# A Nanobody on the Helical Face of a Bacterial Ribosome-Associated Protein

The binder, a nanobody, covers a face of a bacterial ribosome-associated protein made of one short helix, the loops at either end of it, and an edge formed by a strand and its turn. No binding was measured: the structures and the effects described here are all outputs of a structure prediction model.

Target sequence: MIEFELSSEYIELIKLLKRLQLVESGGQAKLVVDEGYVLLNGEVEYRKRAKIRPGDIIEFDGQKILVK

Starting nanobody: QVQLVESGGGLVQPGGSLRLSCAASGSIDSVNIMGWYRQAPGEQRESVASMSSRGRTLYADSVKGRFTISRDNAKNTVALQMNSLKPEDTAVYYCHAIIRVRGRLRKYWGQGTQVTVSS

Computed backbone of the complex, before any changes:
């Protein structure tokens, strides 16, 4: 499990994917979210700009990310 | 083993056109997202165009209206039609894909094809 520490109140989902280098571009982040490849707290997340806050768990490409 | 093979690069005059093609081969469950990136000497690699399996497309602002991405799902290929080419489009163009292999999404890069726009 990867841990990501926020320095702000939240981070948008597609920015988090880019920040962690799970995608090659912001455009690719949008497409993987649109295609339903990303889980937020166990549920498929389709909102590209979902606000991710401390305590959230993101899953993509076999990786779990705990945001804290 | 999965491979991405690009073709169609070359030398062209400003205002000209080129068509790039990229084919995915190997033991593949599905090709999910395909796209094109480019890198000019001394620059970072940048996204050019991407297309999802459902047909959603995204383009860099610098190429909108000039470049068109398309795919042939039966052949696992993606193409980039590049019209009204400018010297600024000179770069190595890379195919990139997110492909499901043995139930898992994997990321692949092609080796790149040179596009040169010059008089």
């Amino acid at each position: 499990m990867i841990e990501f520490e926020l320095s702000s109140e939240y981070i948008e989902l597609i920015k988090l994917l880019k920040r962690l280098q799970l995608v090659e571009s912001g455009g690719q982040a949008k497409l993987v979210v649109d295609e339903g490849y990303v889980l937020l707290n166990g549920e498929v997340e389709y909102r590209k700009r979902a606000k991710i806050r401390p305590g959230d768990i993101i899953e993509f490409d076999g990786q779990k990310i705990l945001v804290k | 083993q999965v491979q991405l093979v690009e073709s169609g690069g070359g030398l062209v005059q400003p205002g000209g056109s080129l068509r790039l093609s990229c084919a995915a081969s190997g033991s593949i469950d599905s090709v999910n997202i395909m796209g094109w990136y480019r890198q000019a000497p001394g620059e970072q690699r940048e996204s050019v165009a991407s297309m999802s399996s459902r047909g959603r497309t995204l383009y860099a602002d610098s190429v909108k209206g000039r470049f068109t991405i398309s795919r042939d799902n039966a052949k696992n290929t993606v193409a980039l039609q590049m019209n009204s080419l400018k010297p600024e489009d000179t770069a190595v163009y890379y195919c990139h894909a997110i492909i499901r292999v043995r139930g898992r999404l994997r990321k692949y890069w092609g080796q790149g094809t040179q596009v040169t726009v010059s008089s």

Both chains are numbered sequentially. On the target, the helix presents G27, Q28, L31, V32, D34 and E35. The loop before it carries L22, V23 and E24, target Y37 follows it, and F60, D61 and Q63 form the edge alongside. The surface is therefore mixed, with apolar patches at L31/V32 and L22/F60 and acidic groups at E24, D34, E35 and D61. In the starting design, CDR2 lies along the helix, CDR1 sits near target Y37, and CDR3 reaches the loop before the helix.

## CDR2 along the helix

The first mutant carries R54K and L58F, both in CDR2. Predicted binding is essentially unchanged, and the starting design stays the best design so far. R54 hydrogen-bonds to the backbone of target D34 and forms a salt bridge with E35; K54 keeps the salt bridge but not the backbone bond. L58 packs against G27 and L31, whereas F58 keeps only G27. Preserving the positive charge beside E35 probably limits the cost.

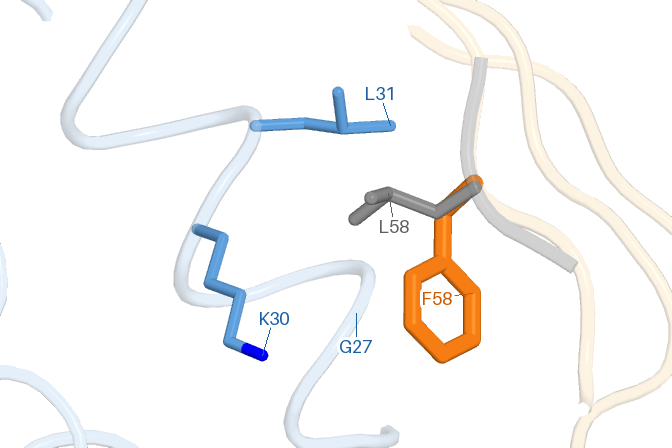
L58F in CDR2, with the old side chain in gray, the new one in orange and target residues G27, K30 and L31 in blue. Here and below, any dashes link polar atoms that lie close in one sampled model; the text counts only contacts that most of the models share.

The next mutant combines R56K in CDR2 with R104K in CDR3. Predicted binding is again unchanged, and neither replacement is kept. R56 packs on target L31 and pairs with D34. K56 does both as well, though it sits near the like-charged K48 of the target. R104 only grazes G62, and K104 has no lasting contact. The likely reason for the neutral result is that position 56 keeps its positive charge opposite D34.

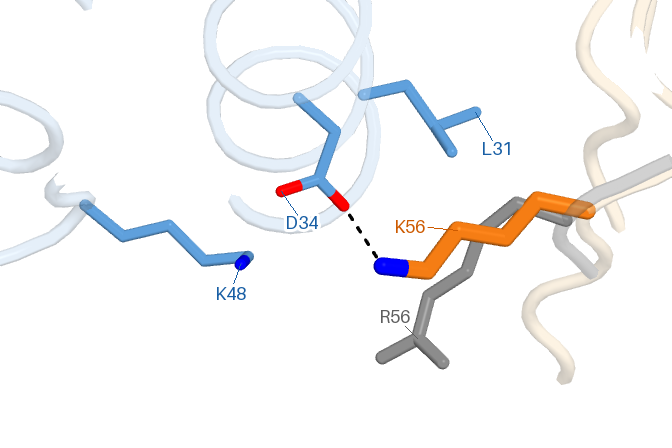
R56K in CDR2, shown with target residues L31, D34 and K48.

S50E, also in CDR2, is tested alone. Predicted binding is improved, and the mutant becomes the best design so far. S50 makes only slight contact with target L31, while E50 hydrogen-bonds to Q28 and packs against it. Nearby, R56 gains packing on D34 and R54 loses packing on E35. A longer polar side chain that can reach the polar Q28 plausibly accounts for the gain.

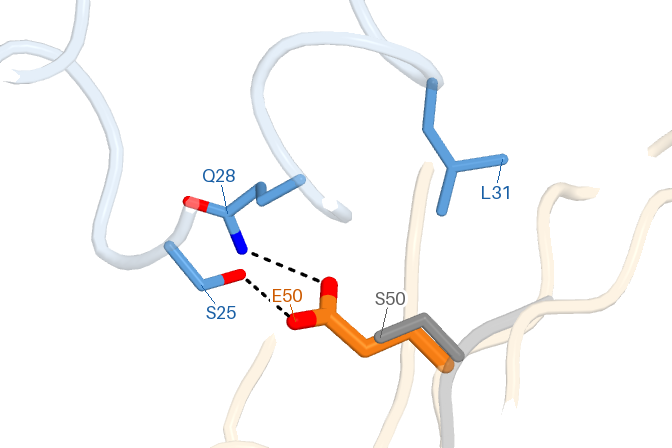
S50E in CDR2, shown with target residues S25, Q28 and L31.

With E50 in place, a triple mutant brings S52Y in CDR2 together with H96K and R104Y in CDR3. Predicted binding is much weaker, so the best design so far stands. Before the change, S52 hydrogen-bonds to target E35 and H96 to Q28, while R104 has no steady contact. The model does not place the mutant reliably, so its new contacts cannot be read. Tyrosine is far bulkier than serine and may not fit at position 52, but the three effects cannot be separated.

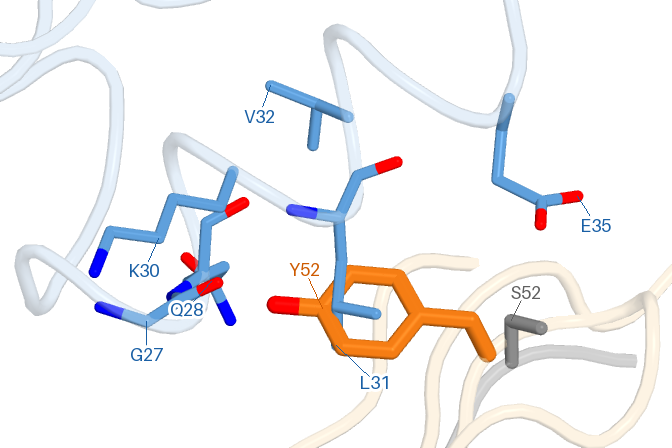
S52Y in CDR2, with the mutant laid onto the earlier design's pose, near target residues L31, V32 and E35.

L58Q in CDR2 is then paired with G103F in CDR3. The modelled interface improves, and both replacements are carried forward. L58 packs on target G27 and L31; Q58 keeps these and adds K30. F103, like G103 before it, has no steady contact. R54 regains packing on E35, while R56 loses L31. Glutamine's mixed character may suit a spot between apolar L31 and charged K30, but the pair was not split, so neither replacement can claim the gain.

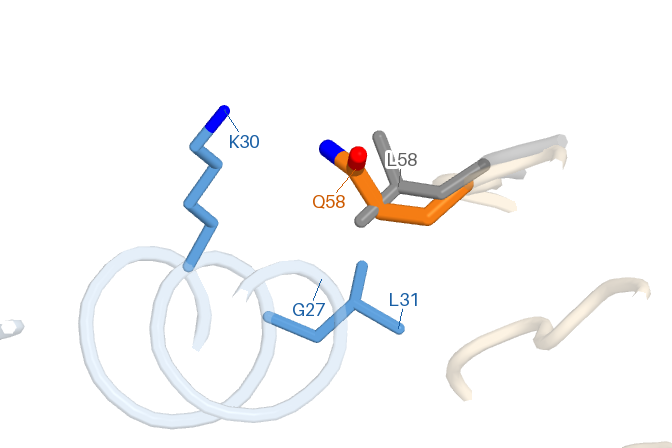
L58Q in CDR2, shown with target residues G27, K30 and L31.

## The far end of CDR3 and its CDR1 neighbor

L105I, a single replacement late in CDR3, comes next. Predicted binding is reduced, and L105 is retained. L105 packs on the aromatic ring of target Y37, whereas I105 packs on D61 instead. Trading an aromatic partner for a charged one is probably a poor exchange for an apolar side chain.

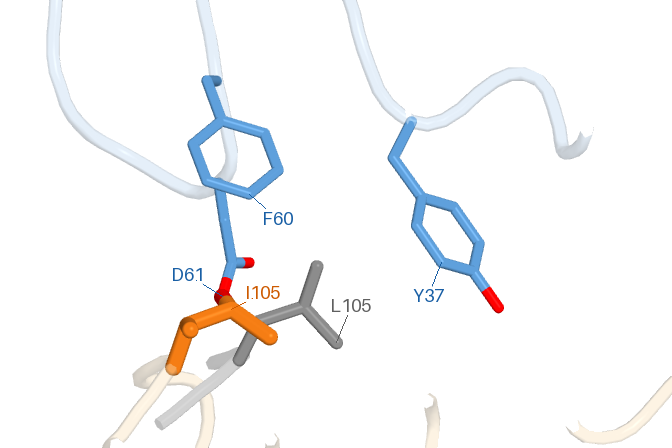
L105I in CDR3, shown with target residues Y37, F60 and D61.

K107L, two positions further on, is also tried alone. Predicted binding is weaker here too, and K107 stays. K107 hydrogen-bonds to the backbone of target Q21 and L22, and it both packs on and pairs with E24. L107 keeps only the packing on E24. Elsewhere, R100 gains a salt bridge with D61 and L105 gains packing there, evidently without making up the difference. The likely cost is the lost charge pairing with E24.

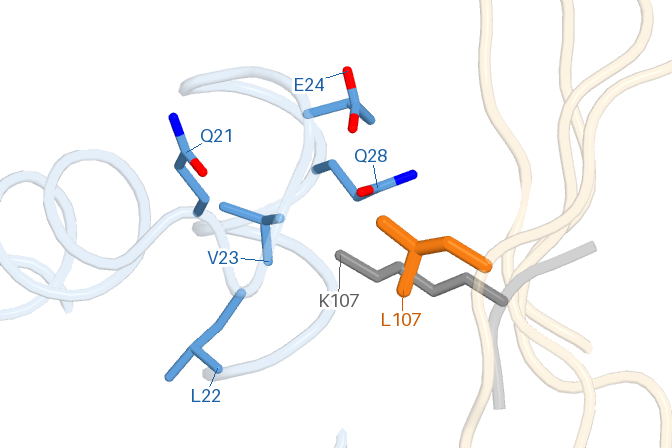
K107L in CDR3, shown with target residues Q21, L22, E24 and Q28.

The following mutant joins those same two replacements, L105I and K107L, to N32V in CDR1. Predicted binding is improved, and all three enter the best design so far. N32 hydrogen-bonds to target Y37 and packs on it; V32 gives up that bond but packs on Y37, F60 and D61. I105 now packs on L22, F60 and Q63, with a backbone hydrogen bond to Q63, and L107 covers Q21, L22, V23 and E24. Among the smaller shifts, S30 and S53 gain hydrogen bonds to D61 and Y37, and R54 exchanges its salt bridge with E35 for a bond to that residue's backbone. Together the three apolar side chains appear to cover an apolar patch that neither CDR3 replacement exploits alone. N32V is not tested by itself, so its share is unknown.

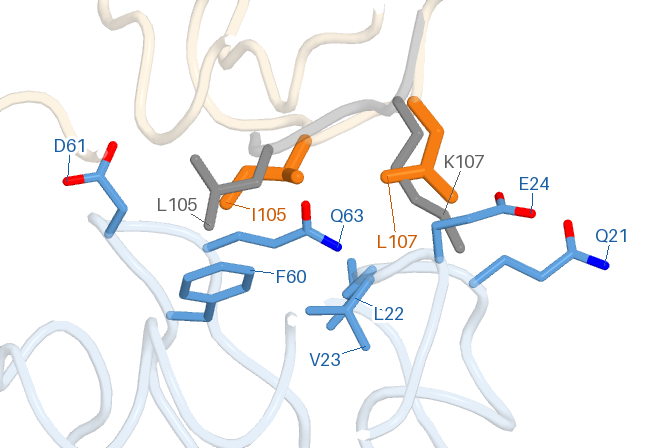
L105I and K107L in CDR3, with the old binder laid onto the new pose, near target residues L22, V23, F60 and Q63.

## CDR1 over the helix and Y37

I33R changes one CDR1 residue. Predicted binding falls sharply, and I33 remains. I33 packs on target L31 and V32, both apolar. The model finds no dependable placement for the mutant, so any contacts of R33 are unknown. A charged side chain is likely a poor match for this apolar pocket.

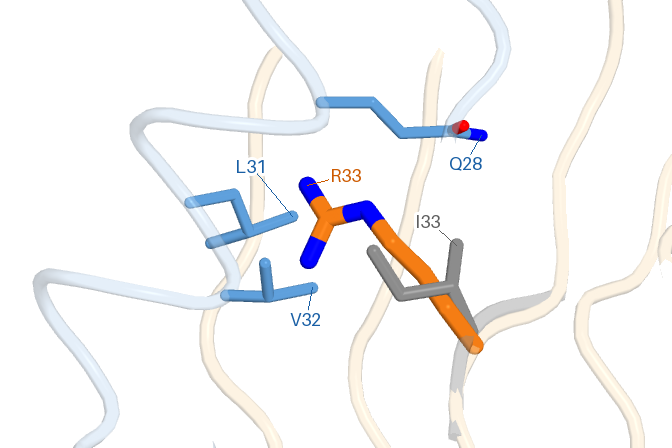
I33R in CDR1, with the mutant laid onto the earlier design's pose, near target residues Q28, L31 and V32.

Position 33 is changed again in a mutant with I33T, S53A in CDR2 and F103Y in CDR3. Predicted binding is greatly reduced, and the best design so far is unaltered. T33 hydrogen-bonds to target Q28 and packs on Q28 and L31, but loses V32. A53 drops both hydrogen bonds that S53 makes to target Y37, and Y103 brushes D61 where F103 brushed G62 and Q63. The binder's V32 also loses F60 and D61, and S30 loses its bond to D61. New packing by the binder's Y37, S52 and R54 does not compensate. Threonine is smaller and more polar than isoleucine, which may weaken the apolar contact, though the three changes cannot be told apart.

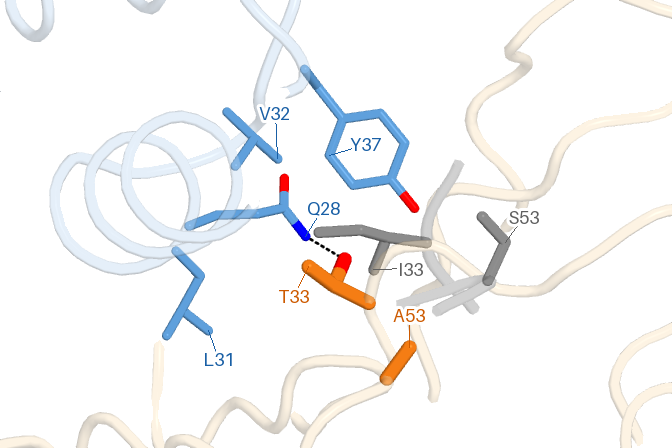
I33T in CDR1 and S53A in CDR2, shown with target residues Q28, L31, V32 and Y37.

Another triple mutant has V32N in CDR1, R56V in CDR2 and I105Y in CDR3. Predicted binding is far weaker, and none is kept. The starting point is rich in contacts: the binder's V32 packs on target Y37, F60 and D61, R56 pairs with D34 and E35, and I105 packs on L22, F60 and Q63. The mutant's pose is too uncertain to show what replaces them. Valine cannot pair with D34 and E35, which is one plausible cost among three possible ones.

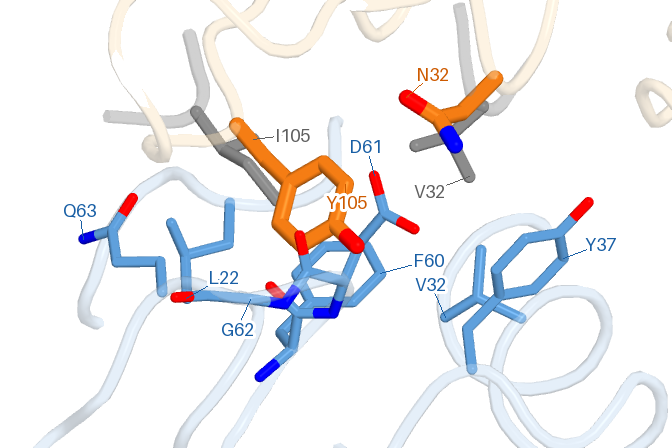
V32N in CDR1 and I105Y in CDR3, with the mutant laid onto the earlier design's pose, near target residues L22, Y37, F60 and Q63.

## The body of CDR3

H96P, R104Q and L107Y all fall in CDR3. Together they make predicted binding much weaker, and the previous residues stay. H96 hydrogen-bonds to target Q28, L107 packs along Q21 to E24, and R104 merely skims Q63. The mutant has no trustworthy pose. Proline's side chain cannot form the hydrogen bond that H96 offers Q28, which may contribute, but no single replacement is isolated.

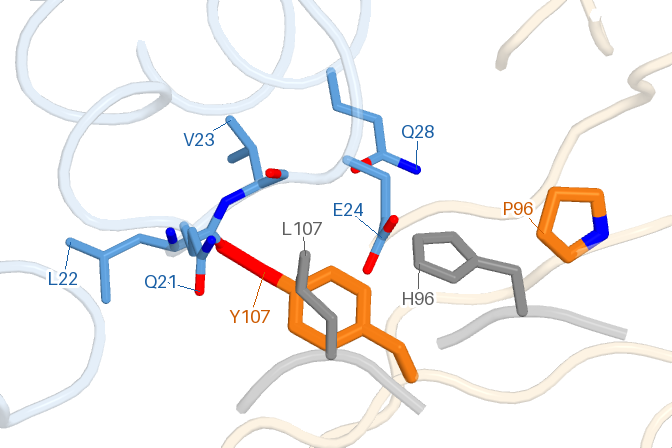
H96P and L107Y in CDR3, shown with target residues L22, V23, E24 and Q28.

The next mutant combines E50A in CDR2 with I98V and F103W in CDR3. The modelled interface deteriorates badly, and all three are dropped. E50 hydrogen-bonds to target Q28, I98 packs on V23, Q28 and F60, and F103 has only fleeting contact with G62 and Q63. Again the mutant cannot be placed with confidence. Alanine cannot make the hydrogen bond to Q28, a likely loss given that S50E alone brought a gain; the other two effects remain unresolved.

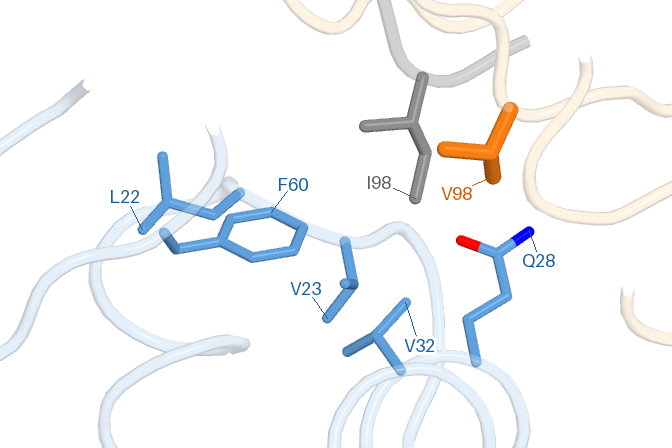
I98V in CDR3, shown with target residues V23, Q28 and F60.

## CDR2 and CDR1 side by side

Q58M returns to CDR2 as a single replacement. Predicted binding is much the same, so Q58 is kept. Q58 hydrogen-bonds to the backbone of target G27 and packs on L31; M58 loses the bond but packs on both. I33 gains Q28, while R56 and L107 lose L31 and L22 respectively. Apolar packing probably offsets the lost hydrogen bond.

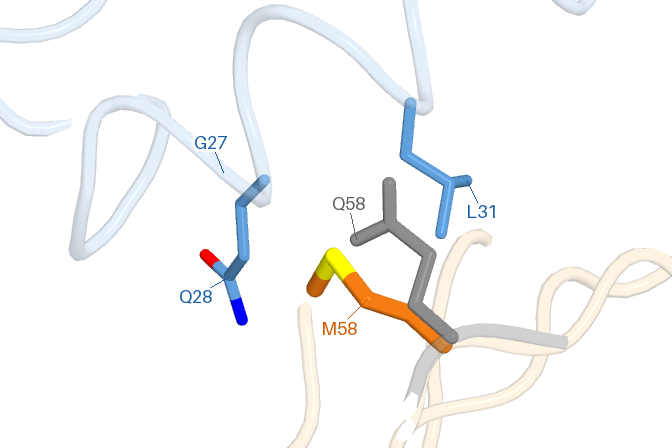
Q58M in CDR2, shown with target residues G27, Q28 and L31.

S53W and R56K in CDR2 are combined with R104N in CDR3. Predicted binding is improved, and all three join the best design so far. W53 loses the hydrogen bonds of S53 and only touches target Y37 lightly. K56 still packs on L31 and E35 and pairs with D34, adding a backbone hydrogen bond to E35 in place of the salt bridge there. N104, like R104, just brushes Q63. Around them, the binder's V32 gains a backbone bond to target Y37, I33 gains Q28 and S52 gains L31, while L107 loses L22. Lysine preserves the charge opposite D34, but the contacts do not clearly explain the gain or show which replacement drives it.

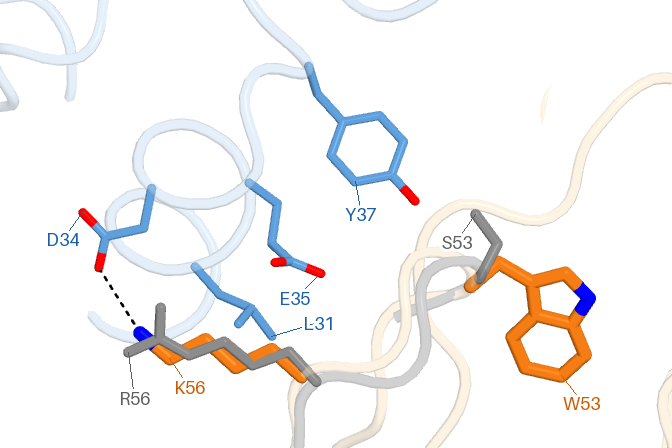
S53W and R56K in CDR2, shown with target residues L31, D34, E35 and Y37.

A double mutant pairs V32R in CDR1 with R54Y in CDR2. Predicted binding is much weaker, and both original residues stay. The binder's V32 packs on target Y37, F60 and D61, while R54 hydrogen-bonds to the backbone of E35 and G36 and packs on Y37. The mutant's pose is unreliable. Arginine is long and charged where valine is compact and apolar, so it may disrupt the packing despite the nearby acidic D61; the part played by Y54 is unclear.

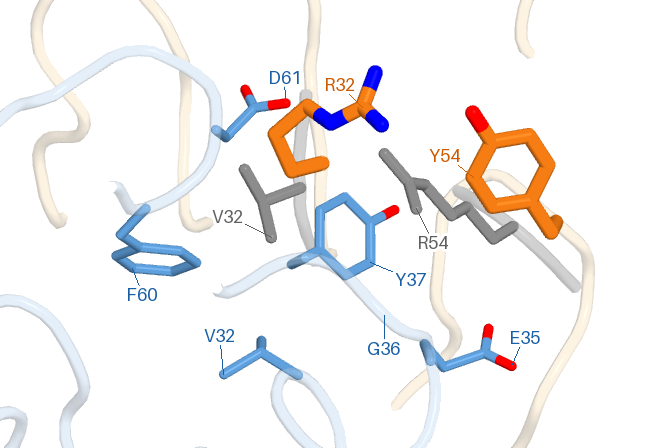
V32R in CDR1 and R54Y in CDR2, with the mutant laid onto the earlier design's pose, near target residues E35, G36, Y37, F60 and D61.

## The assembled interface

The overall best is therefore the design carrying N32V, S50E, S53W, R56K, L58Q, G103F, R104N, L105I and K107L. Its predicted binding is far stronger than that of the starting design, and its modelled interface is confident.

Final nanobody: QVQLVESGGGLVQPGGSLRLSCAASGSIDSVVIMGWYRQAPGEQRESVAEMSWRGKTQYADSVKGRFTISRDNAKNTVALQMNSLKPEDTAVYYCHAIIRVRFNIRLYWGQGTQVTVSS

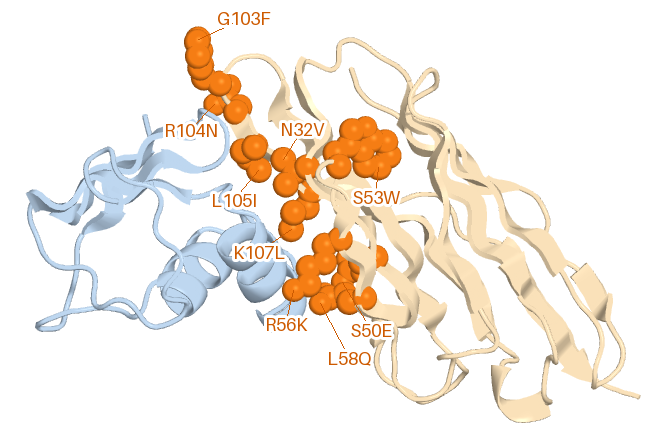
The whole final complex, with the target in pale blue, the binder in pale orange and the side chains that differ from the start as orange spheres.

## What this target wants from a binder

The predictions favor matching each part of this surface in kind. Opposite the helix, position 50 wants a side chain that can hydrogen-bond to Q28; glutamate is the best-supported choice, since it helps on its own. Position 33 wants an apolar residue against L31 and V32, and arginine there is strongly disfavored by itself. Position 56 does well with a positive charge facing D34, as either arginine or lysine. R54 tolerates lysine in one pair, while its change to tyrosine is tested only alongside V32R.

Toward L22 and F60, valine at 32, isoleucine at 105 and leucine at 107 work as a set. The last two are unfavorable when introduced singly into the earlier interface, so they are best changed together. Position 58 is permissive, accepting polar and apolar side chains alike.

Other advice is more tentative. Keeping H96, I98 and S52 is prudent, but their replacements fail only in company. W53, F103 and N104 arrive in improved combinations with few contacts of their own, so their value is unproven. What the predictions most clearly advise against is a charge in the apolar pocket at position 33, and judging the 105 and 107 replacements one at a time.